Side-chain swaps in a nanobody against a bacterial DUF3846 domain-containing protein

Target sequence: MPSGQTKILRTDGTEEIINRKVPWTELETILNCDCFDTVNLHDGHVMLVDDNGIADAKQINHKATDLYHGVCRPGTTFPIVGDVAIVWDEDFA

Starting nanobody (VHH) sequence: EVQLVESGGGLVQPGGSLRLSCAASGSISSFKVMAWYRQAPGKGRELVAGIFSSGLTFYADSVKGRFTISRDNAKNTLYLQMNSLRPEDTAVYYCAFIRRGYGSGDEIDYWGQGTLVTVSS

Modelled complex:
Amino acid sequence: MPSGQTKILRTDGTEEIINRKVPWTELETILNCDCFDTVNLHDGHVMLVDDNGIADAKQINHKATDLYHGVCRPGTTFPIVGDVAIVWDEDFA
Amino acid sequence: EVQLVESGGGLVQPGGSLRLSCAASGSISSFKVMAWYRQAPGKGRELVAGIFSSGLTFYADSVKGRFTISRDNAKNTLYLQMNSLRPEDTAVYYCAFIRRGYGSGDEIDYWGQGTLVTVSS
């Protein structure tokens, strides 16, 4: 993903590219959450995950789960739930 | 502090069934994820099945349709019903309880001591 873009992965499998850096507070609205967990990806990206998604009974996000498992020990991790955002690590700071 | 004790392992013939139990010494309602892992000799631990606090379940592809995870919050116990067992299911089975989210990887907060399941004729 090119620098300065934000990708949204939805639980229904749809993807959206936003051709700008998205402010933190706008991402909370897009993801319908109050607080994020972060997952560092191999390629300098960070995946933002709803910190309360499990408690709020959000659905499994299969595409996000594949990305998460790609940076984990094989066969060791549980799935990602909820919509996620993917941003560049340097854009997140 | 929560202690986890597995039981129900044993020797069983291929095609047989076993039910594993994981008794917790305290309330299980505060954990985000409760799961079963297994480790065959000389291999790493692998996820078998899990249940989120919401009740949503998930399974490794190798056991899907044969194993069923469940819980009883009143008894603070996690279960794994294993049907149609195969020799490749032979492993030490561990329960694992997770209170934390995704942030620092998949750190497990509590492990049981394990129960051996052997599937052999």
């Amino acid at each position: 993903m090119p620098s300065g873009q934000t990708k949204i992965l939805r639980t229904d499998g749809t993807e959206e590219i936003i051709n700008r850096k998205v402010p933190w507070t706008e991402l909370e609205t897009i993801l319908n959450c109050d607080c994020f967990d972060t997952v560092n990806l191999h390629d300098g990206h960070v995946m933002l995950v709803d910190d309360n998604g499990i408690a709020d009974a959000k659905q499994i996000n299969h595409k996000a789960t594949d990305l998460y498992h790609g940076v984990c020990r094989p066969g060791t991790t549980f799935p990602i739930v909820g919509d996620v955002a993917i941003v560049w690590d340097e854009d997140f700071a | 502090e929560v202690q986890l004790v597995e039981s129900g392992g044993g020797l069983v013939q291929p095609g047989g069934s076993l039910r594993l139990s994981c008794a917790a010494s305290g309330s299980i309602s505060s954990f985000k994820v409760m799961a079963w892992y297994r480790q065959a000799p000389g291999k790493g631990r692998e996820l078998v099945a899990g249940i989120f606090s919401s009740g949503l379940t998930f399974y490794a592809d190798s056991v899907k349709g044969r194993f069923t995870i469940s819980r009883d919050n009143a008894k603070n116990t996690l279960y794994l019903q294993m049907n149609s067992l195969r020799p490749e299911d032979t492993a030490v089975y561990y329960c694992a309880f997770i209170r934390r989210g995704y942030g620092s990887g998949d750190e497990i907060d509590y492990w049981g001591q394990g129960t051996l399941v052997t599937v052999s004729s």

The site spanned strand residues such as D37 and V49, helical residues such as I54 and Y68, and loops carrying D51, I60 and the stretch from G75 to V81. The nanobody reached it with all three binding loops (CDRs) and part of its framework. Numbering runs sequentially along each chain, without an antibody scheme, and every swap was in the binder.

All structures and outcomes here were computed, and none came from an assay. Each candidate was made from the best design so far, called the working design, and compared with it.

1. The swap was Y102->K in CDR3. The tyrosine lay against target V49, I54, Y68, F78, P79 and I80, and hydrogen-bonded to D37 and the backbone of P79 and V81. With lysine swapped in, the nanobody ended up a weaker binder in the prediction. No reliable pose emerged, probably because a flexible, charged chain could not fill this largely hydrophobic pocket.

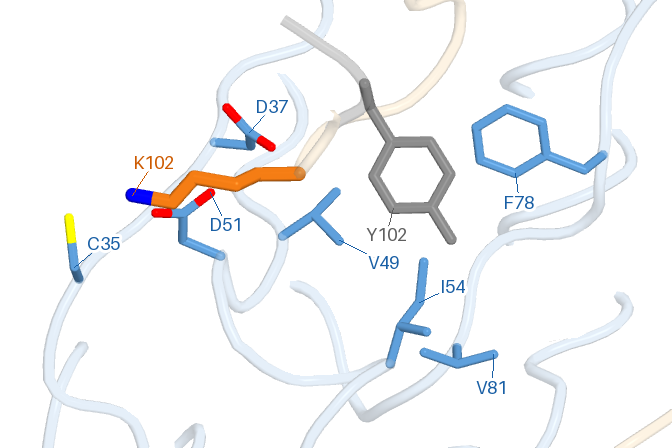
Y102->K is laid onto the earlier pose near target D37, V49 and F78, with the old side chain gray, the new one orange and target residues blue. In every panel, a dashed line is a polar contact in that particular model; the text goes by what most predictions agree on, which may be fewer bonds.

2. D106->L replaced a CDR3 aspartate that rested against target T77. When this swap was made, predicted binding went down sharply. The model could not place the binder with confidence, and the aspartate's modest contact did not explain so large a loss.

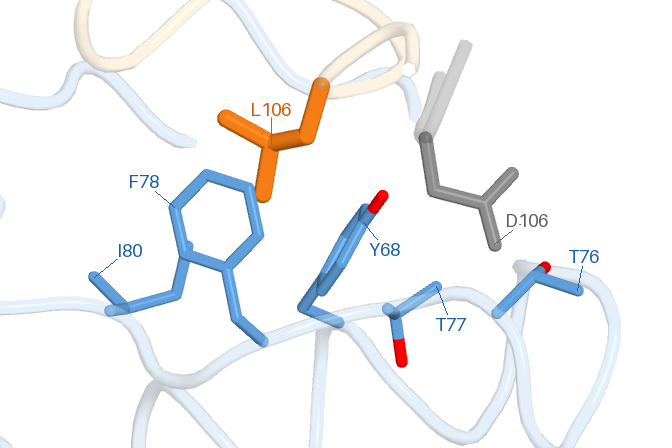
D106->L is shown with target T76, T77 and F78.

3. This candidate combined K32->H, G101->L and D106->Y. K32, in CDR1, formed a salt bridge and a hydrogen bond with target D51 and touched I54. G101 grazed target D37, and D106 met T77. Here the swaps greatly lowered predicted binding. The pose was uncertain. Losing the salt bridge may have mattered, but no swap could be singled out.

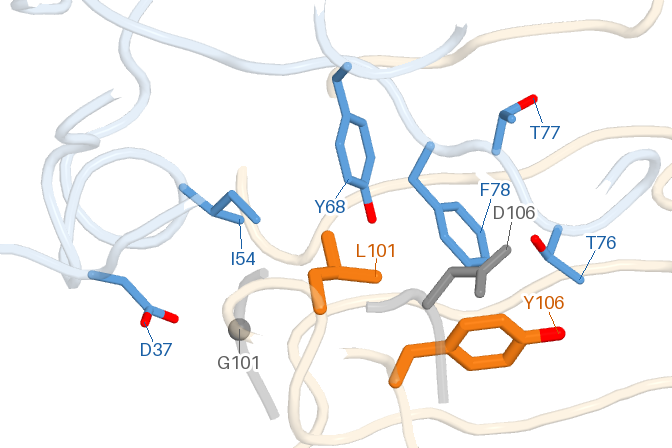
D106->Y and G101->L are shown with target D37, I54 and T77.

4. F52->Y added a hydroxyl to a CDR2 ring nestled against target I54, F78, P79 and V81. The nanobody came out a weaker predicted binder. It had no dependable pose, perhaps because the polar group was poorly accommodated among these nonpolar neighbors.

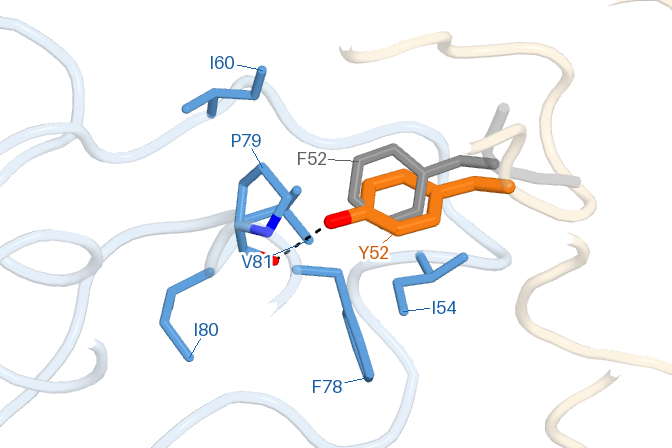
F52->Y is shown with target I54, F78, P79 and V81.

5. L56->E changed the CDR2 leucine that leaned on target I60. Once the swap was made, computed binding went far down. No clear pose was found, plausibly because a carboxylate makes a poor partner for an isoleucine.

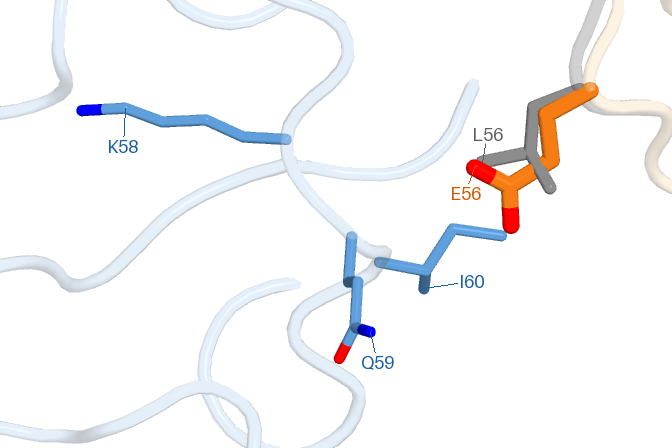
L56->E is laid onto the earlier pose beside target K58, Q59 and I60.

6. F52->T, L56->W and G101->S came together. F52 covered target I54, F78, P79 and V81, L56 touched I60, and G101 brushed D37. Here the set lowered predicted binding by a wide margin. The binder's placement was unreliable. Shrinking one hydrophobic contact while enlarging its neighbor may have spoiled the fit of CDR2.

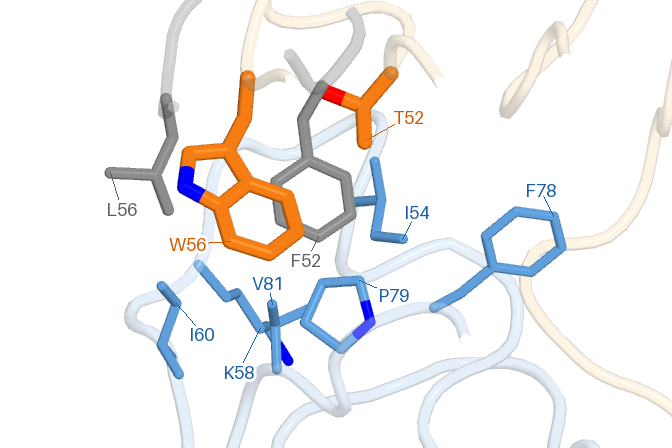
F52->T and L56->W are shown with target I54, I60 and P79.

7. The swaps were S53->E, L56->E and D106->A. S53 skimmed target I54 and A55, while L56 met I60 and D106 met T77. With these swapped in, the nanobody ended up a far weaker predicted binder. Its pose was unresolved. L56->E had done similar damage alone, so little could be learned about the other swaps.

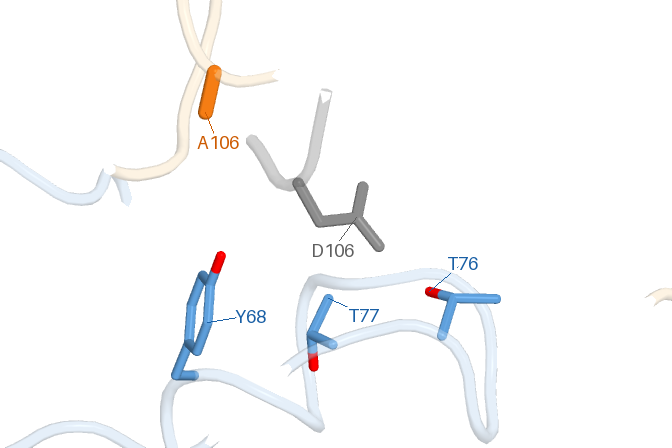
D106->A is laid onto the earlier pose near target Y68, T76 and T77.

8. L56->F put an aromatic ring in place of the leucine against target I60. When it was made, modelled binding went down steeply. No trustworthy pose appeared. Since both glutamate and phenylalanine had fared badly, the position seemed to need a suitable shape as well as nonpolar character.

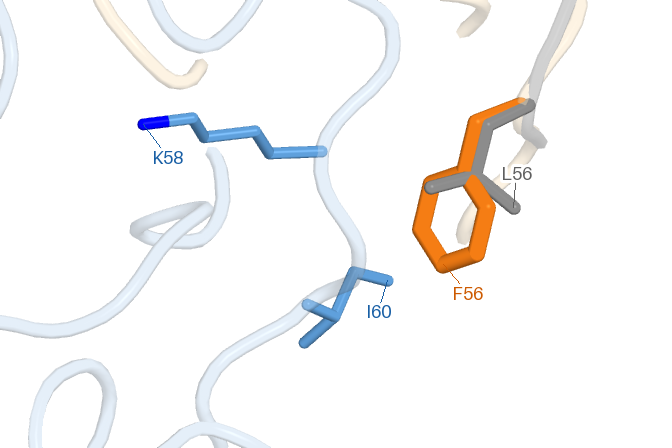
L56->F is laid onto the earlier pose beside target K58 and I60.

9. This candidate joined Y102->K, G103->Y and D106->Y. Y102 filled the pocket around target V49, Y68, P79 and I80, G103 lightly touched D37 and T38, and D106 lay against T77. Here the swaps greatly raised predicted binding, and all were carried into the working design. The pose shifted, and Y103 took over the pocket, including the hydrogen bonds to the backbone of target P79 and V81. K102 formed a salt bridge with target D51, which binder K32 released. Y106 lay against target T76 and F78, and its backbone bonded to R73. The lysine that had hurt alone was probably acceptable now because its neighbor supplied the missing ring.

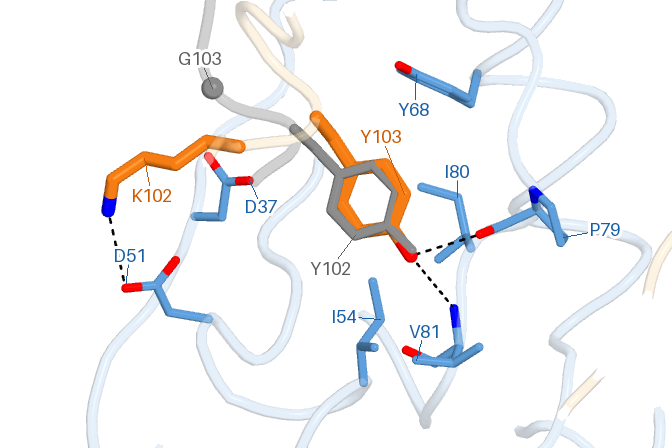
Y102->K and G103->Y are shown with target D51, Y68, P79 and I80.

10. R100->K exchanged one positive side chain for another at a CDR3 position with no lasting target contact. The nanobody ended up a weaker binder in the model. Lysine made no lasting contact either, so the contacts left the drop unexplained.

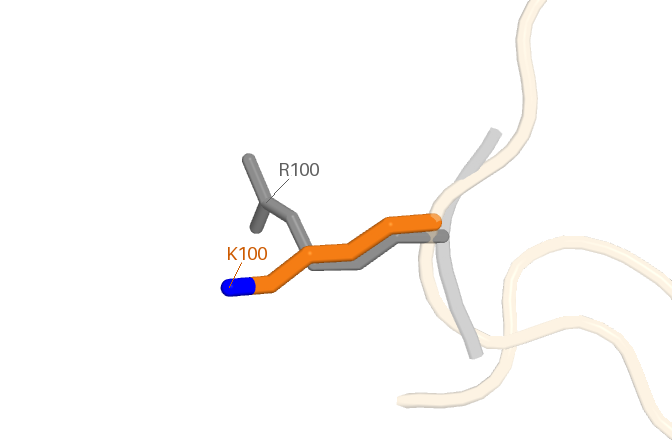
R100->K is shown with no target residue close enough to draw.

11. The swaps were F58->D, Y103->N and E107->F. F58, in CDR2, lay on target F78 and P79, Y103 occupied the pocket, and E107 formed a salt bridge with target R73. When these were made, predicted binding went far down. The pose could not be trusted. Emptying the pocket was a likely cause, though the other lost contacts could have contributed.

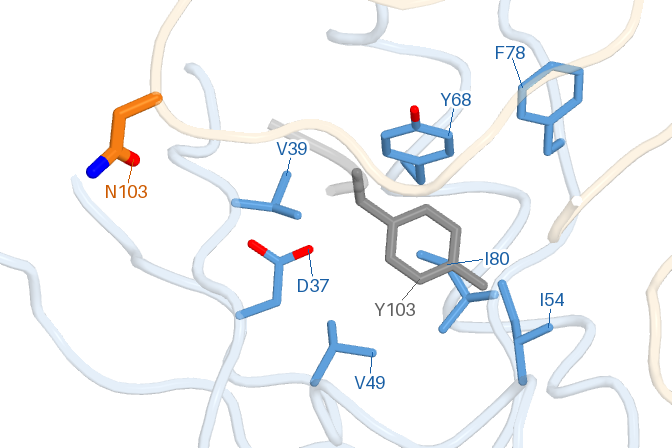
Y103->N is laid onto the earlier pose among target D37, V49, Y68 and I80.

12. K32->H, L56->I and G101->L came together. K32 now touched only target I54, L56 touched I60, and G101 had no persistent partner. Here the set raised predicted binding and became part of the working design. H32 and I56 kept the old contacts, L101 added hydrophobic contact with target I54 and F78, and binder R100 gained a salt bridge to target D51. The new leucine was a plausible contributor, though it was not tested alone. Unlike in candidate 3, replacing K32 no longer cost a salt bridge.

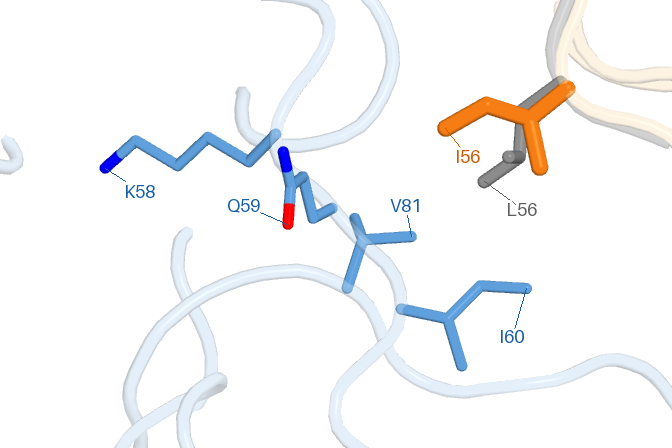
L56->I is shown with target K58, I60 and V81.

13. L101->G, Y103->G and Y106->D restored starting residues in CDR3. L101 touched target I54 and F78, Y103 sat in the pocket, and Y106 touched F78. With these swapped in, the nanobody ended up a weaker predicted binder. D106 still met target F78, but the glycines made only glancing contact, and binder K102 lost its salt bridge to target D51. The loop probably needed the bulk it had given up.

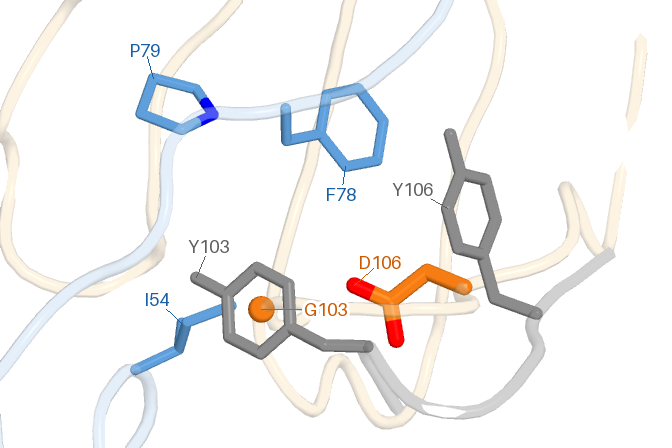
Y103->G and Y106->D are shown near target I54, F78 and P79, with the old binder laid onto the new pose.

14. G105->E replaced a CDR3 glycine that had no regular contact with the target. When it was made, computed binding went up, and the swap joined the working design. The glutamate found no regular partner either. Elsewhere, binder S104 traded a hydrogen bond with target D37 for one with the T38 backbone, the Y103 backbone bonded to target Y68, and F58 reached target T77. The benefit was presumably indirect, perhaps from restricting a flexible loop.

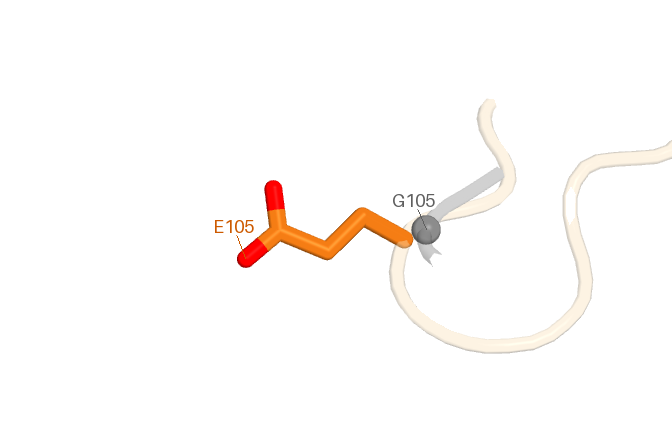
G105->E is shown with no target residue within drawing range.

15. F58->S removed a ring that lay across target T77, F78 and P79. Here the swap kept predicted binding about steady, and the working design retained F58. Serine hydrogen-bonded to target T77, while binder L47 gained contact with target T76 and T77, and binder F52 with F78. These gains may have offset the lost ring.

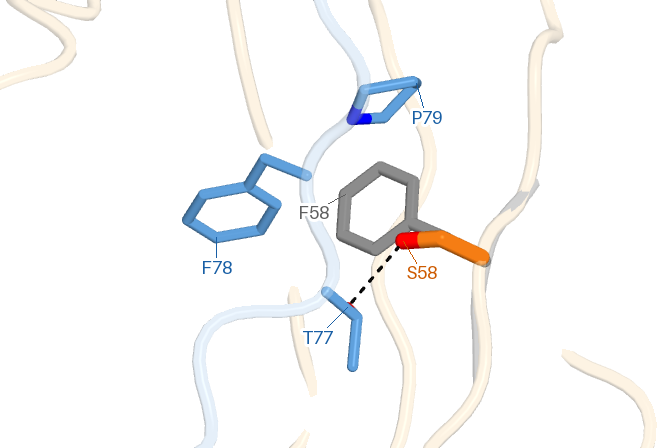
F58->S is shown with target T77, F78 and P79.

16. The swaps were I56->R, L101->F and Y106->N. I56 touched target I60, and L101 touched I54 and F78. Y106 lay against target R73, T76 and F78, with hydrogen bonds to R73 and T76. The nanobody ended up a much weaker predicted binder. R56 and F101 kept the same partners. N106 held the backbone bond to target R73 and added a bond to Y68, but lost the ring's broad contact, which may account for part of the decline.

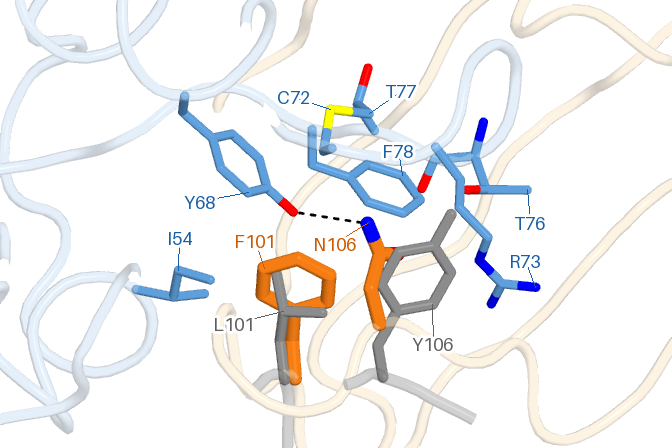
Y106->N and L101->F are shown with target I54, R73, T76 and F78.

17. S53->A removed a CDR2 hydroxyl on the fringe of target I54 and A55. When it was made, predicted binding stayed roughly put, and S53 was kept. Alanine merely grazed target I54, suggesting that the hydroxyl had contributed little.

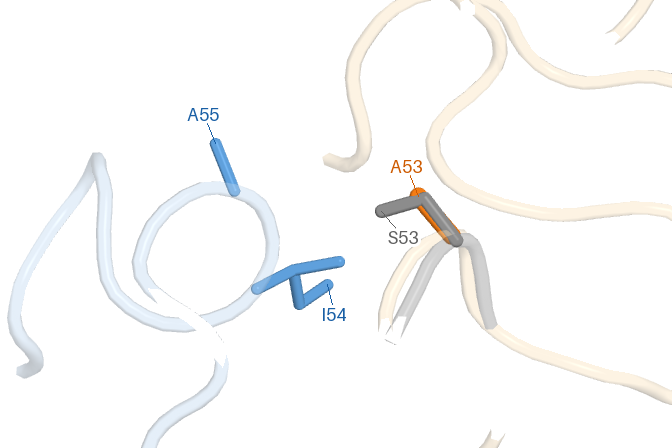
S53->A is shown with target I54 and A55.

18. This candidate combined S54->T, I98->P and Y106->W. Binder S54 touched target A57, I98 touched F78, and Y106 spanned R73, T76 and F78. Here the swaps sharply lowered modelled binding. T54 and P98 kept their partners, while W106 stayed on target F78 and bonded to Y68 but lost R73 and T76. Binder H32 and L101 also left target I54. Either the larger ring or the proline could have distorted CDR3.

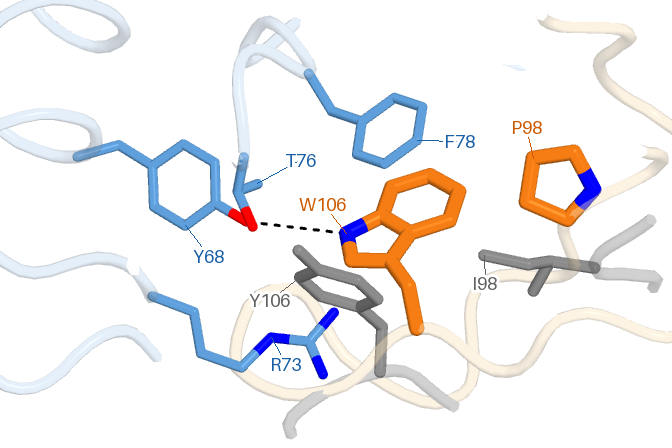
Y106->W and I98->P are shown with target Y68, R73, T76 and F78.

19. L101->F, now on its own, enlarged the side chain against target I54 and F78. With it swapped in, the nanobody ended up a weaker predicted binder. The ring touched the same residues, but binder I98 lost target F78, and the hydrogen bonds from Y103 to target Y68 and from S104 to target T38 disappeared. The extra bulk probably nudged the loop. The fall was smaller than in candidate 16, suggesting that I56->R or Y106->N had added harm there.

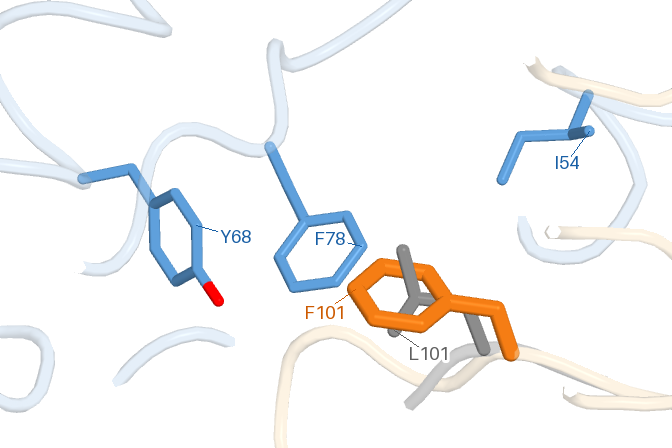
L101->F is shown with target I54, Y68 and F78.

The best design overall was candidate 14, which carried K32->H, L56->I, G101->L, Y102->K, G103->Y, G105->E and D106->Y. It had a confidently modelled interface and was predicted to bind far better than the starting nanobody.

Final sequence: EVQLVESGGGLVQPGGSLRLSCAASGSISSFHVMAWYRQAPGKGRELVAGIFSSGITFYADSVKGRFTISRDNAKNTLYLQMNSLRPEDTAVYYCAFIRRLKYSEYEIDYWGQGTLVTVSS

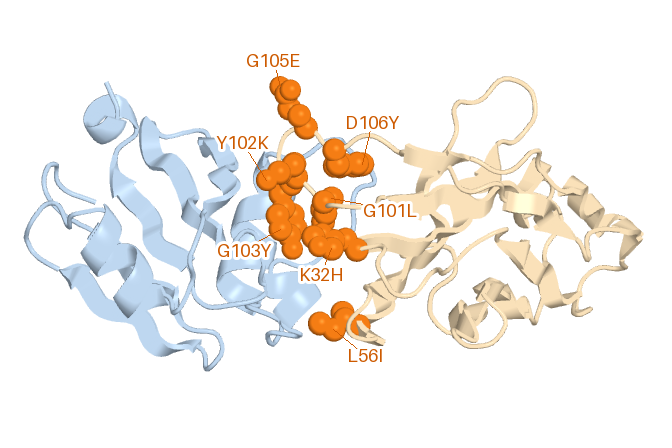
The final complex is shown with the target pale blue, the binder pale orange and side chains that differ from the start as orange spheres.

Against this target, the predictions favored a tyrosine in the pocket formed by V49, Y68, P79 and I80, best supplied from binder position 103. They favored nonpolar cover for target I54 and F78, with leucine at binder 101, supported by V33, L47 and I98. In CDR2, they favored phenylalanine at 52 and a branched aliphatic residue at 56 facing target I60. Around this core, the best design paired R100 and K102 with target D51 and laid Y106 across target R73, T76 and F78. Glutamate was preferred to glycine at binder 105 despite making no steady contact, while 53 tolerated alanine and 58 tolerated serine.

The predictions weighed against leaving the pocket without its ring, adding a hydroxyl at binder 52, placing glutamate or phenylalanine at 56, enlarging 101 to phenylalanine, or shortening R100 to lysine. They also favored judging neighboring CDR3 swaps together, since lysine at 102 hurt alone yet belonged to the best design once tyrosines stood at 103 and 106.